# Side-chain swaps in a nanobody against a bacterial DUF4926 protein

The target was a bacterial DUF4926 domain-containing protein.

Target sequence: MIQIHDYVAILEDIENTPVTRGTTGTVVSKLSDTHLLVEFSDSEGQVYEQIPIHRNNLLVLHQITEDLEVG

Starting nanobody, numbered sequentially along the chain: EVQLLESGGGEVQPGGSLRLSCAASGFQDGNDFYSWYRQAPGKQREWVSTIFDGYALEYAESVKGRFTISRDNAKNTLYLQMSSLRAEDTAVYYCAKFAIPDDETDSGELERYWGQGTLVTVKP

A model of the two together, with the target as the first chain:
Amino acid sequence: MIQIHDYVAILEDIENTPVTRGTTGTVVSKLSDTHLLVEFSDSEGQVYEQIPIHRNNLLVLHQITEDLEVG
Amino acid sequence: EVQLLESGGGEVQPGGSLRLSCAASGFQDGNDFYSWYRQAPGKQREWVSTIFDGYALEYAESVKGRFTISRDNAKNTLYLQMSSLRAEDTAVYYCAKFAIPDDETDSGELERYWGQGTLVTVKP
Repeated sequence: MIQIHDYVAILEDIENTPVTRGTTGTVVSKLSDTHLLVEFSDSEGQVYEQIPIHRNNLLVLHQITEDLEVG
Repeated sequence: EVQLLESGGGEVQPGGSLRLSCAASGFQDGNDFYSWYRQAPGKQREWVSTIFDGYALEYAESVKGRFTISRDNAKNTLYLQMSSLRAEDTAVYYCAKFAIPDDETDSGELERYWGQGTLVTVKP
């Protein structure tokens, strides 16, 4: 289940946008039972897209290695 | 025929205000998902603000507290009230409207419509 503030990866290119397969973004709102509003930022932190995306085109990303920072 | 038409751009001094309008026509009533974007010369287009009644009201960090997005449902018109304008706000401003596909499809298709843009120039 995808939640607001989840980090997600895009599974298929989204036509007419710079968002391609593998691009990551952040869920900022739930729009319907099927669509979520996802925000995409460049490497400088500038948001270049905020677009509705079907949940089936999203893969939730989880923090993998939180213990590594402790050493 | 689907059409978005921006207006209200112009020249303004730093600290000044402008209100942009975007008249939408040819759209079926329903989801009223609208955004403003802007593009300064030689730069990538950036997102400014989004409104989707009852679900989203969002601003880029660079404009929070200075810009207000709103919509007049009766006129099918989107507004961007800009205040405390700065030189970095100089750009062509575009409105965009999204049609969210029918929720029963597995398609990730996005229908987004753009206006032609209106120029805002903040004088040095």

The structures and binding effects described here, however plausible, were computed rather than measured.

## Round 1: R112Y

The predicted effect of R112Y on binding, judged against the starting design, was a reduction. In the binder's CDR3, R112 had formed a salt bridge with target E49 and a hydrogen bond to the backbone of target N16. Tyrosine kept neither and leaned on target P52 instead. The pose shifted, and binder W47 lost its backbone hydrogen bond with target V47. The ring was apparently a poor exchange for the charge pair, and the starting design remained the incumbent.

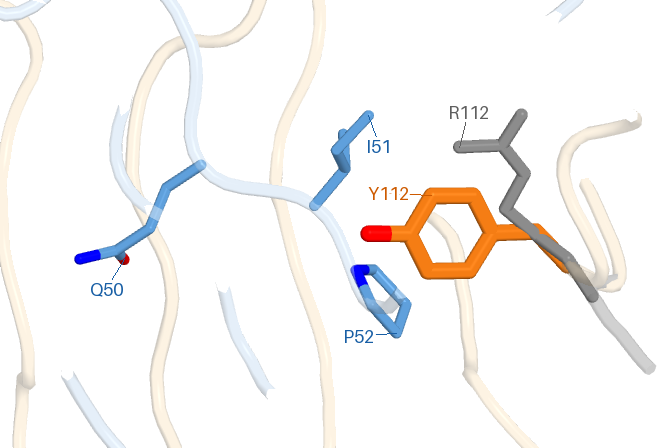
R112Y with target Q50, I51 and P52, the old binder laid onto the new pose; the old side chain is gray, the new one orange and the target residues blue. Each close-up shows one of several predicted models, with close polar atoms joined by dashes; some don't hold up in repeat predictions, and the text doesn't count them.

## Round 2: R112L

In the R112L variant, predicted recognition of the target was far poorer. Leucine has neither a charge to offer target E49 nor a side-chain donor for the backbone of target N16. The variant could not be placed reliably on the target, so the loss of those polar interactions was only a likely explanation. Arginine stayed.

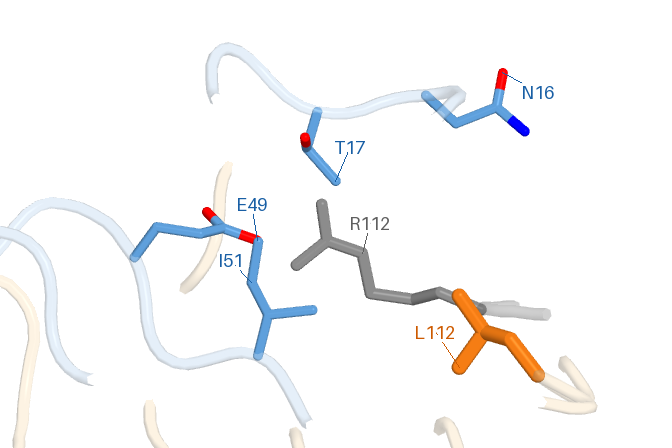
R112L with target N16, T17, E49 and I51.

## Round 3: I100P

The I100P variant looked, in the prediction, like a far worse binder than the incumbent and was dropped. I100, in CDR3, had rested against target L31, H35 and P52, whereas the proline variant gave no trustworthy pose. Proline has less reach than isoleucine and restricts the backbone, so it may have both uncovered this patch and distorted the loop.

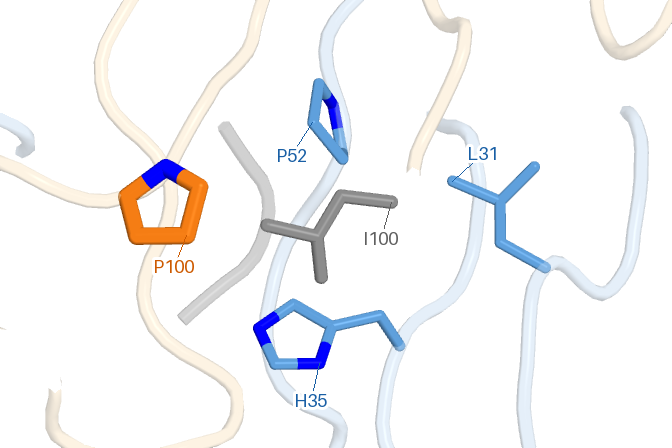
I100P with target L31, H35 and P52, the variant laid onto the earlier design's pose.

## Round 4: A56K

With A56K, the modelled association of the binder with the target seemed to improve, and the variant became the incumbent. The CDR2 alanine had only grazed target S29 and L37, and lysine made similarly slight contact with target K30. Elsewhere, binder W47 stopped resting on target E49. These contacts did not explain the gain, though an added positive charge may have suited a target that is acidic overall.

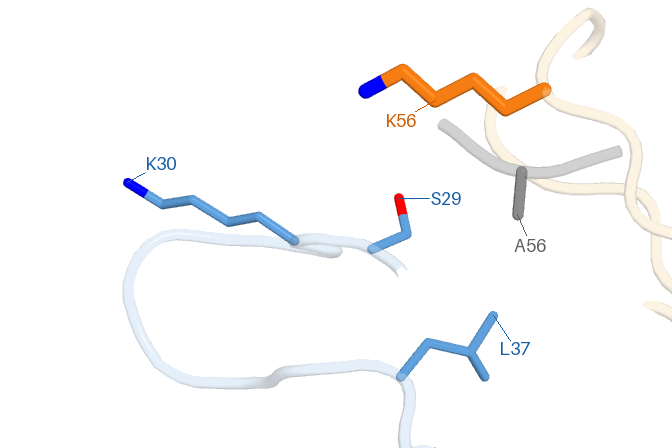
A56K with target S29, K30 and L37.

## Round 5: T50I

Here is what T50I did to this binder: it lowered predicted affinity. The CDR2 threonine had made a hydrogen bond to target Q50. Isoleucine, lacking the hydroxyl, settled against target L37, while binder F33 lost its own contact with that leucine. The swap seemed to spend a hydrogen bond merely to change which residue covered target L37, and it was not kept.

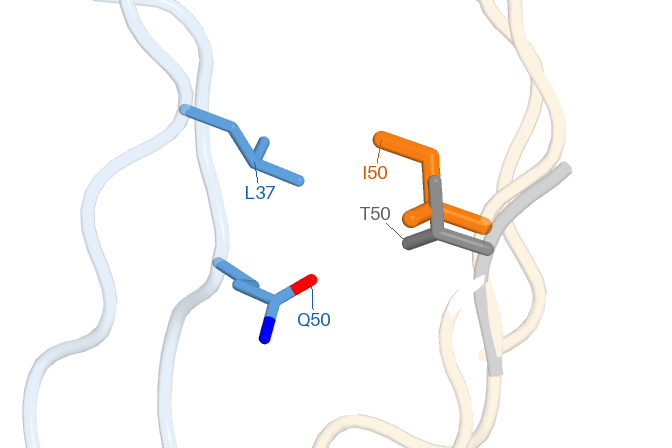
T50I with target L37 and Q50.

## Round 6: F33S

Given F33S, the variant was expected to fall short of the incumbent in binding the target. The CDR1 phenylalanine had lain across target L31, L37 and P52, but serine scarcely reached L31. Binder F52 picked up contact with target L37, and binder L110 lost target I14. A small polar side chain was probably a poor cover for this hydrophobic surface, and phenylalanine was retained.

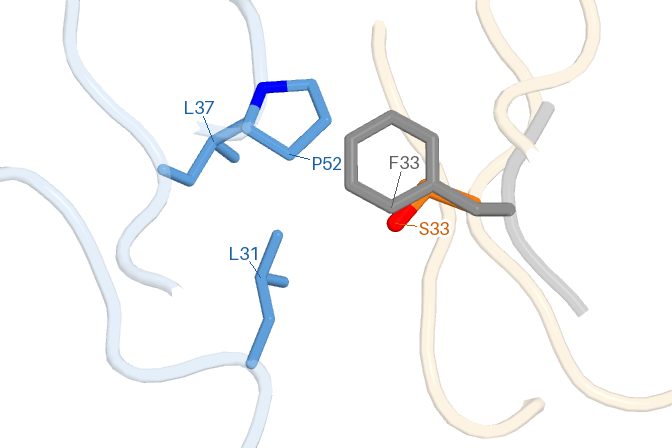
F33S with target L31, L37 and P52.

## Round 7: E104D

The computed effect of E104D on binding, judged against the incumbent, was neutral. This CDR3 glutamate had just brushed target H54, and aspartate had only glancing contacts with target T34, H54 and R55. Shortening a peripheral side chain while preserving its charge appeared to matter little, so the incumbent stood.

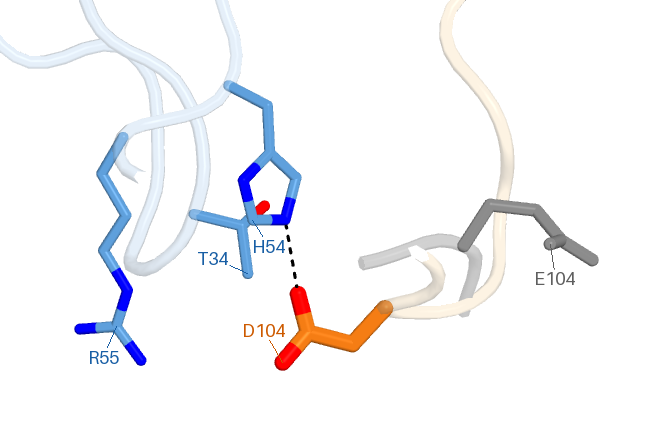
E104D with target T34, H54 and R55.

## Round 8: I100N

In the I100N variant, recognition of the target was predicted to be much poorer. The incumbent's isoleucine sat against target H35 and P52, while asparagine found no consistent partner. Binder L110 also came away from target I14 and I51, although binder G108 gained a backbone hydrogen bond to target H35. Together with the proline result, this suggested a need for a sizeable hydrophobic side chain at position 100, and isoleucine stayed.

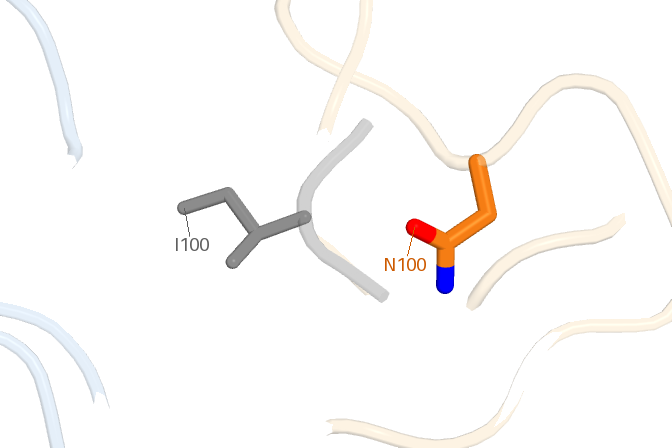
I100N, the old binder laid onto the new pose, with no target residue close enough to be drawn.

## Round 9: R112Y

The R112Y variant, now built on the design carrying K56, looked like a far worse binder than the incumbent in the prediction. The swap removed the charge that paired with target E49, and this time no dependable pose emerged. Whatever binder K56 contributed, it did not make the arginine dispensable, and the swap was again set aside.

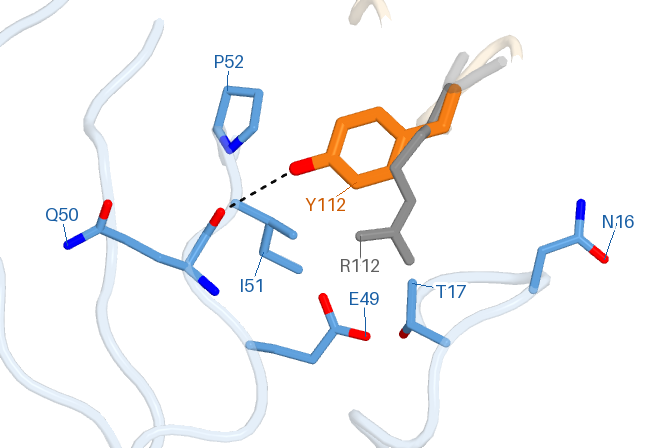
R112Y with target N16, T17, E49, Q50, I51 and P52.

## Round 10: E58N

With E58N, the predicted association seemed to improve, and the swap joined A56K in the incumbent. The CDR2 glutamate had skimmed target V28, S29, L37 and Q50, and asparagine remained in light contact with L37 and Q50. No new interaction in this round accounted for the gain. One possibility was that a neutral amide sat more comfortably than a carboxylate at the edge of an acidic target.

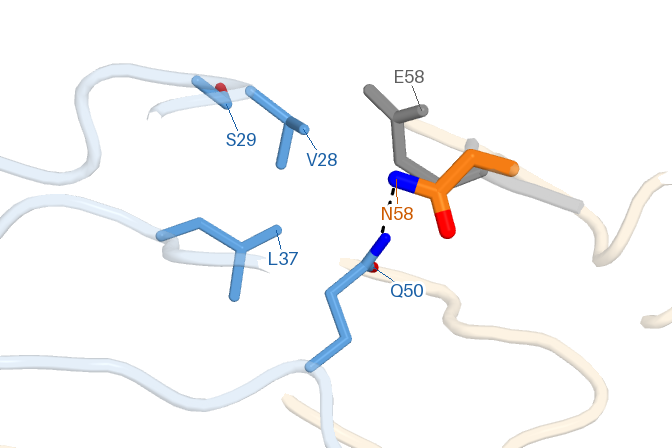
E58N with target V28, S29, L37 and Q50.

## Round 11: P101H

What P101H did to this binder was raise its predicted affinity, and the variant became the incumbent. The CDR3 proline had made no lasting contact in the preceding design, and histidine only grazed target T34 and H35. The larger changes were nearby: binder I100 regained target L31, binder D102 formed a hydrogen bond to target T34, and the backbones of binder G108 and target E15 became hydrogen-bonded. Releasing the proline's constraint may have let the loop seat better, with histidine itself contributing little directly.

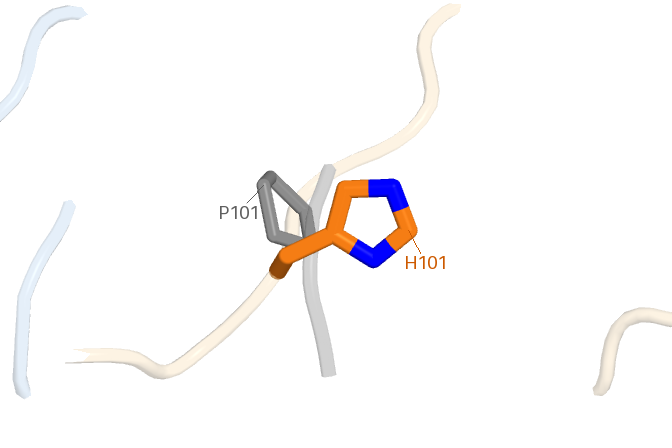
P101H, with no target residue close enough to be drawn.

## Round 12: L110D

Given L110D, the variant was expected to bind far less well than the incumbent, and it was discarded. This CDR3 leucine had nestled among target I14, I51 and P52. Aspartate instead lay against target H35 and hydrogen-bonded to it. The loop picked up contacts with target H54 and N56, but binder I100 lost target L31 and binder G108 lost its bond to target E15. The cost of burying a carboxylate probably drove the side chain out of the hydrophobic patch.

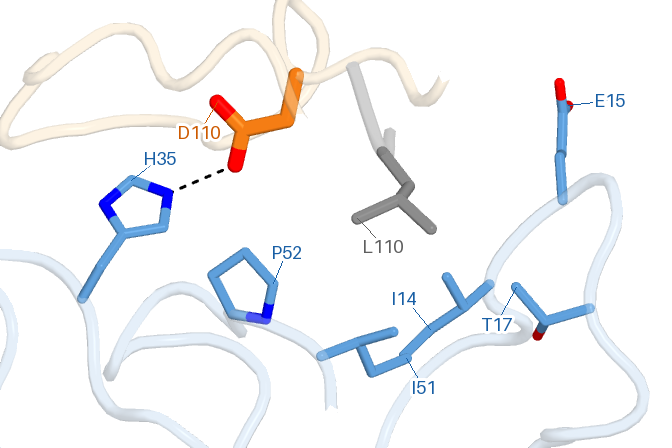
L110D with target I14, E15, T17, H35, I51 and P52.

## Round 13: G108A

Judged against the incumbent, the predicted effect of G108A on binding was neutral. The CDR3 glycine's backbone hydrogen bond with target E15 gave way to faint contacts with target E12, D13, I14 and N57, while binder S107 came to rest on target H54. Either the bond was worth little or the new contacts offset its loss. Glycine was kept.

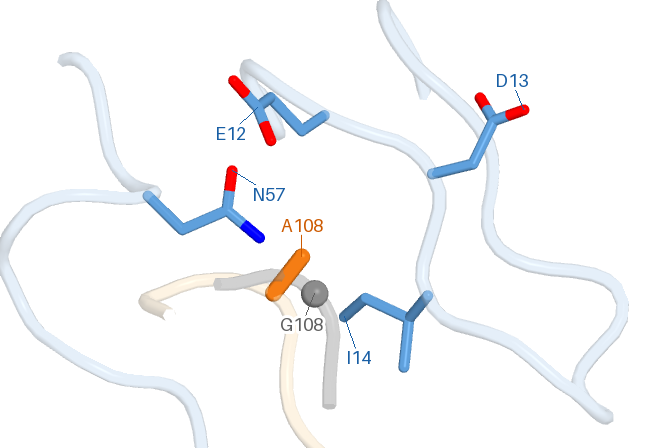
G108A with target E12, D13, I14 and N57.

## Round 14: R112M

In the R112M variant, modelled recognition of the target was far poorer. Methionine lost the salt bridge to target E49 and held no stable contact of its own. Binder W47 moved against target E49 but lost its backbone bond with target V47, while binder E46 and G108 parted from target Q46 and E15, respectively. Since even a long, flexible neutral chain could not stand in for arginine, the charged tip was probably what mattered. The incumbent was unchanged.

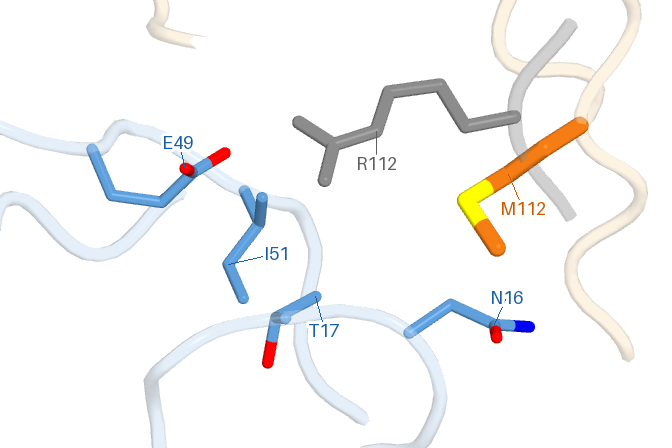
R112M with target N16, T17, E49 and I51.

## Round 15: F33V

As modelled, the F33V variant looked like neither a better nor a worse binder than the incumbent and was not adopted. Valine stayed against target L31 but gave up the ring's contacts with target L37 and P52, and the bond between binder G108 and target E15 also went. Set beside the serine result, admittedly from an earlier incumbent, this suggested that hydrophobic contact with target L31 counted for more than an aromatic ring.

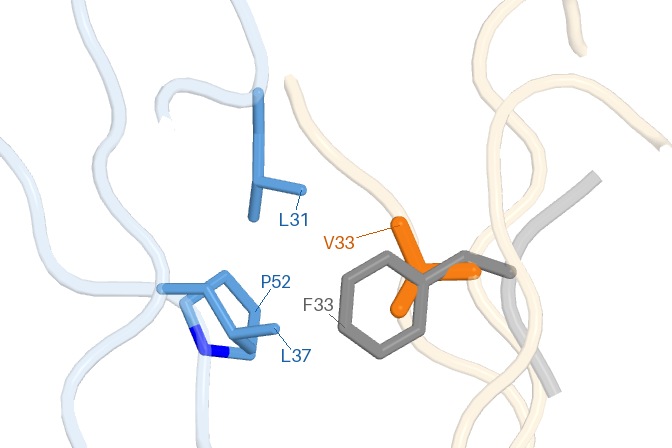
F33V with target L31, L37 and P52.

## Round 16: D102Y

With D102Y, the computed association seemed to deteriorate. The CDR3 aspartate had hydrogen-bonded to target T34, whereas tyrosine lay against target S32 and H35. Binder S107 gained contact with target H54, but binder I100 slipped off target L31 and binder G108 lost its bond to target E15. The bulky ring may have unseated the loop as well as removing a polar contact, and aspartate stayed.

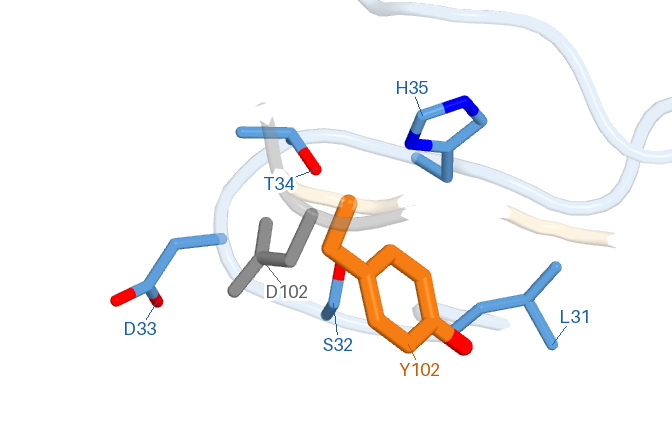
D102Y with target L31, S32, D33, T34 and H35.

## Round 17: G108K

As for G108K, it left the binder's predicted affinity essentially unchanged and was not carried forward. The backbone hydrogen bond with target E15 disappeared, and lysine only skirted target E12, D13, I14, E15 and N57, forming no salt bridge despite the acidic neighbours. With both alanine and lysine tolerated, this position seemed to have room to spare.

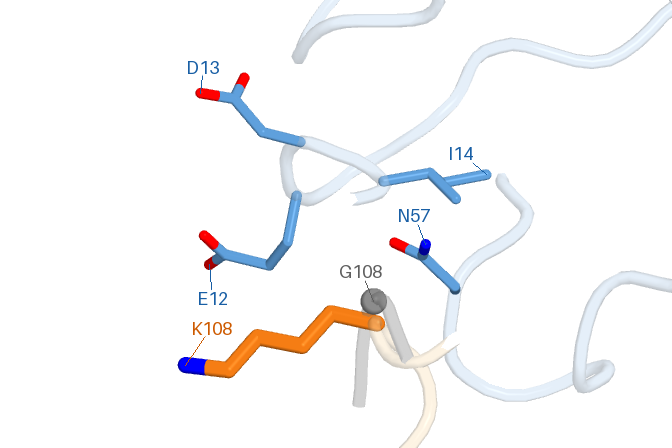
G108K with target E12, D13, I14 and N57.

## Round 18: D103N

Given D103N, the variant was expected to roughly equal the incumbent in binding the target. The CDR3 aspartate had been in marginal contact with target H54, and asparagine made a backbone hydrogen bond with that residue, while binder G108 lost its bond to target E15. Removing a negative charge brought no evident benefit here, so the incumbent stood.

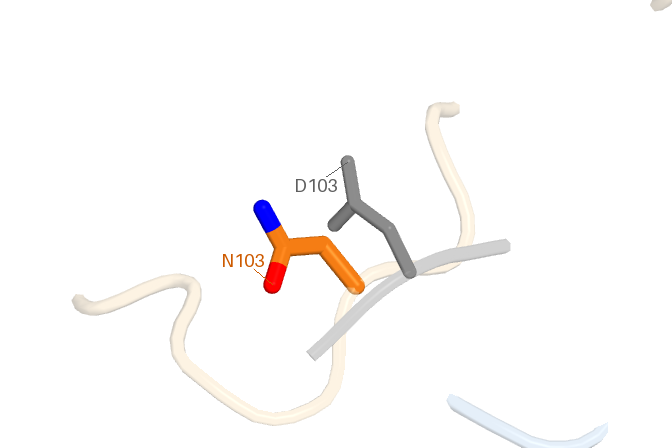
D103N, with no target residue close enough to be drawn.

## The final design and what the target wanted

The best design was the incumbent from round 11, carrying A56K, E58N and P101H. It was predicted to bind far better than the starting nanobody, and its interface was modelled with confidence.

Final sequence: EVQLLESGGGEVQPGGSLRLSCAASGFQDGNDFYSWYRQAPGKQREWVSTIFDGYKLNYAESVKGRFTISRDNAKNTLYLQMSSLRAEDTAVYYCAKFAIHDDETDSGELERYWGQGTLVTVKP

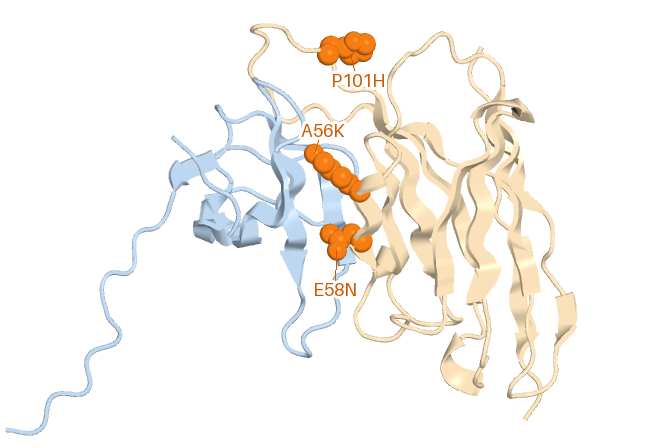
The whole final complex, with the target pale blue, the binder pale orange and the side chains changed by A56K, E58N and P101H as orange spheres.

The predictions favored a binder that covered the target's hydrophobic surface and paired with its E49. In CDR3, I100 lay over target L31, H35 and P52, and L110 over target I14, I51 and P52. Proline or asparagine at 100 and aspartate at 110 were heavily penalized. Binder R112 supplied the salt bridge to target E49, and every neutral replacement tried fared worse. Position 33 in CDR1 appeared to need a hydrophobic side chain against target L31, with valine serving about as well as phenylalanine and serine falling short.

Around this core, the predictions favored small polar residues: binder T50 bonded to target Q50 and binder D102 to target T34, and larger, more hydrophobic replacements lost ground. They also preferred lysine to alanine at 56, histidine to proline at 101, and asparagine to glutamate at 58, where the final model showed a hydrogen bond to target Q50. Binder positions 103, 104 and 108 tolerated the swaps tried.

The binder's framework residues Y37, E46 and W47 hydrogen-bonded to target E49, Q46 and V47, respectively, and its F52 and F98 added hydrophobic contact, but none was varied, so their importance went untested. Among the positions that were varied, the predictions most strongly favored keeping arginine at 112 and bulky aliphatic side chains at 100 and 110.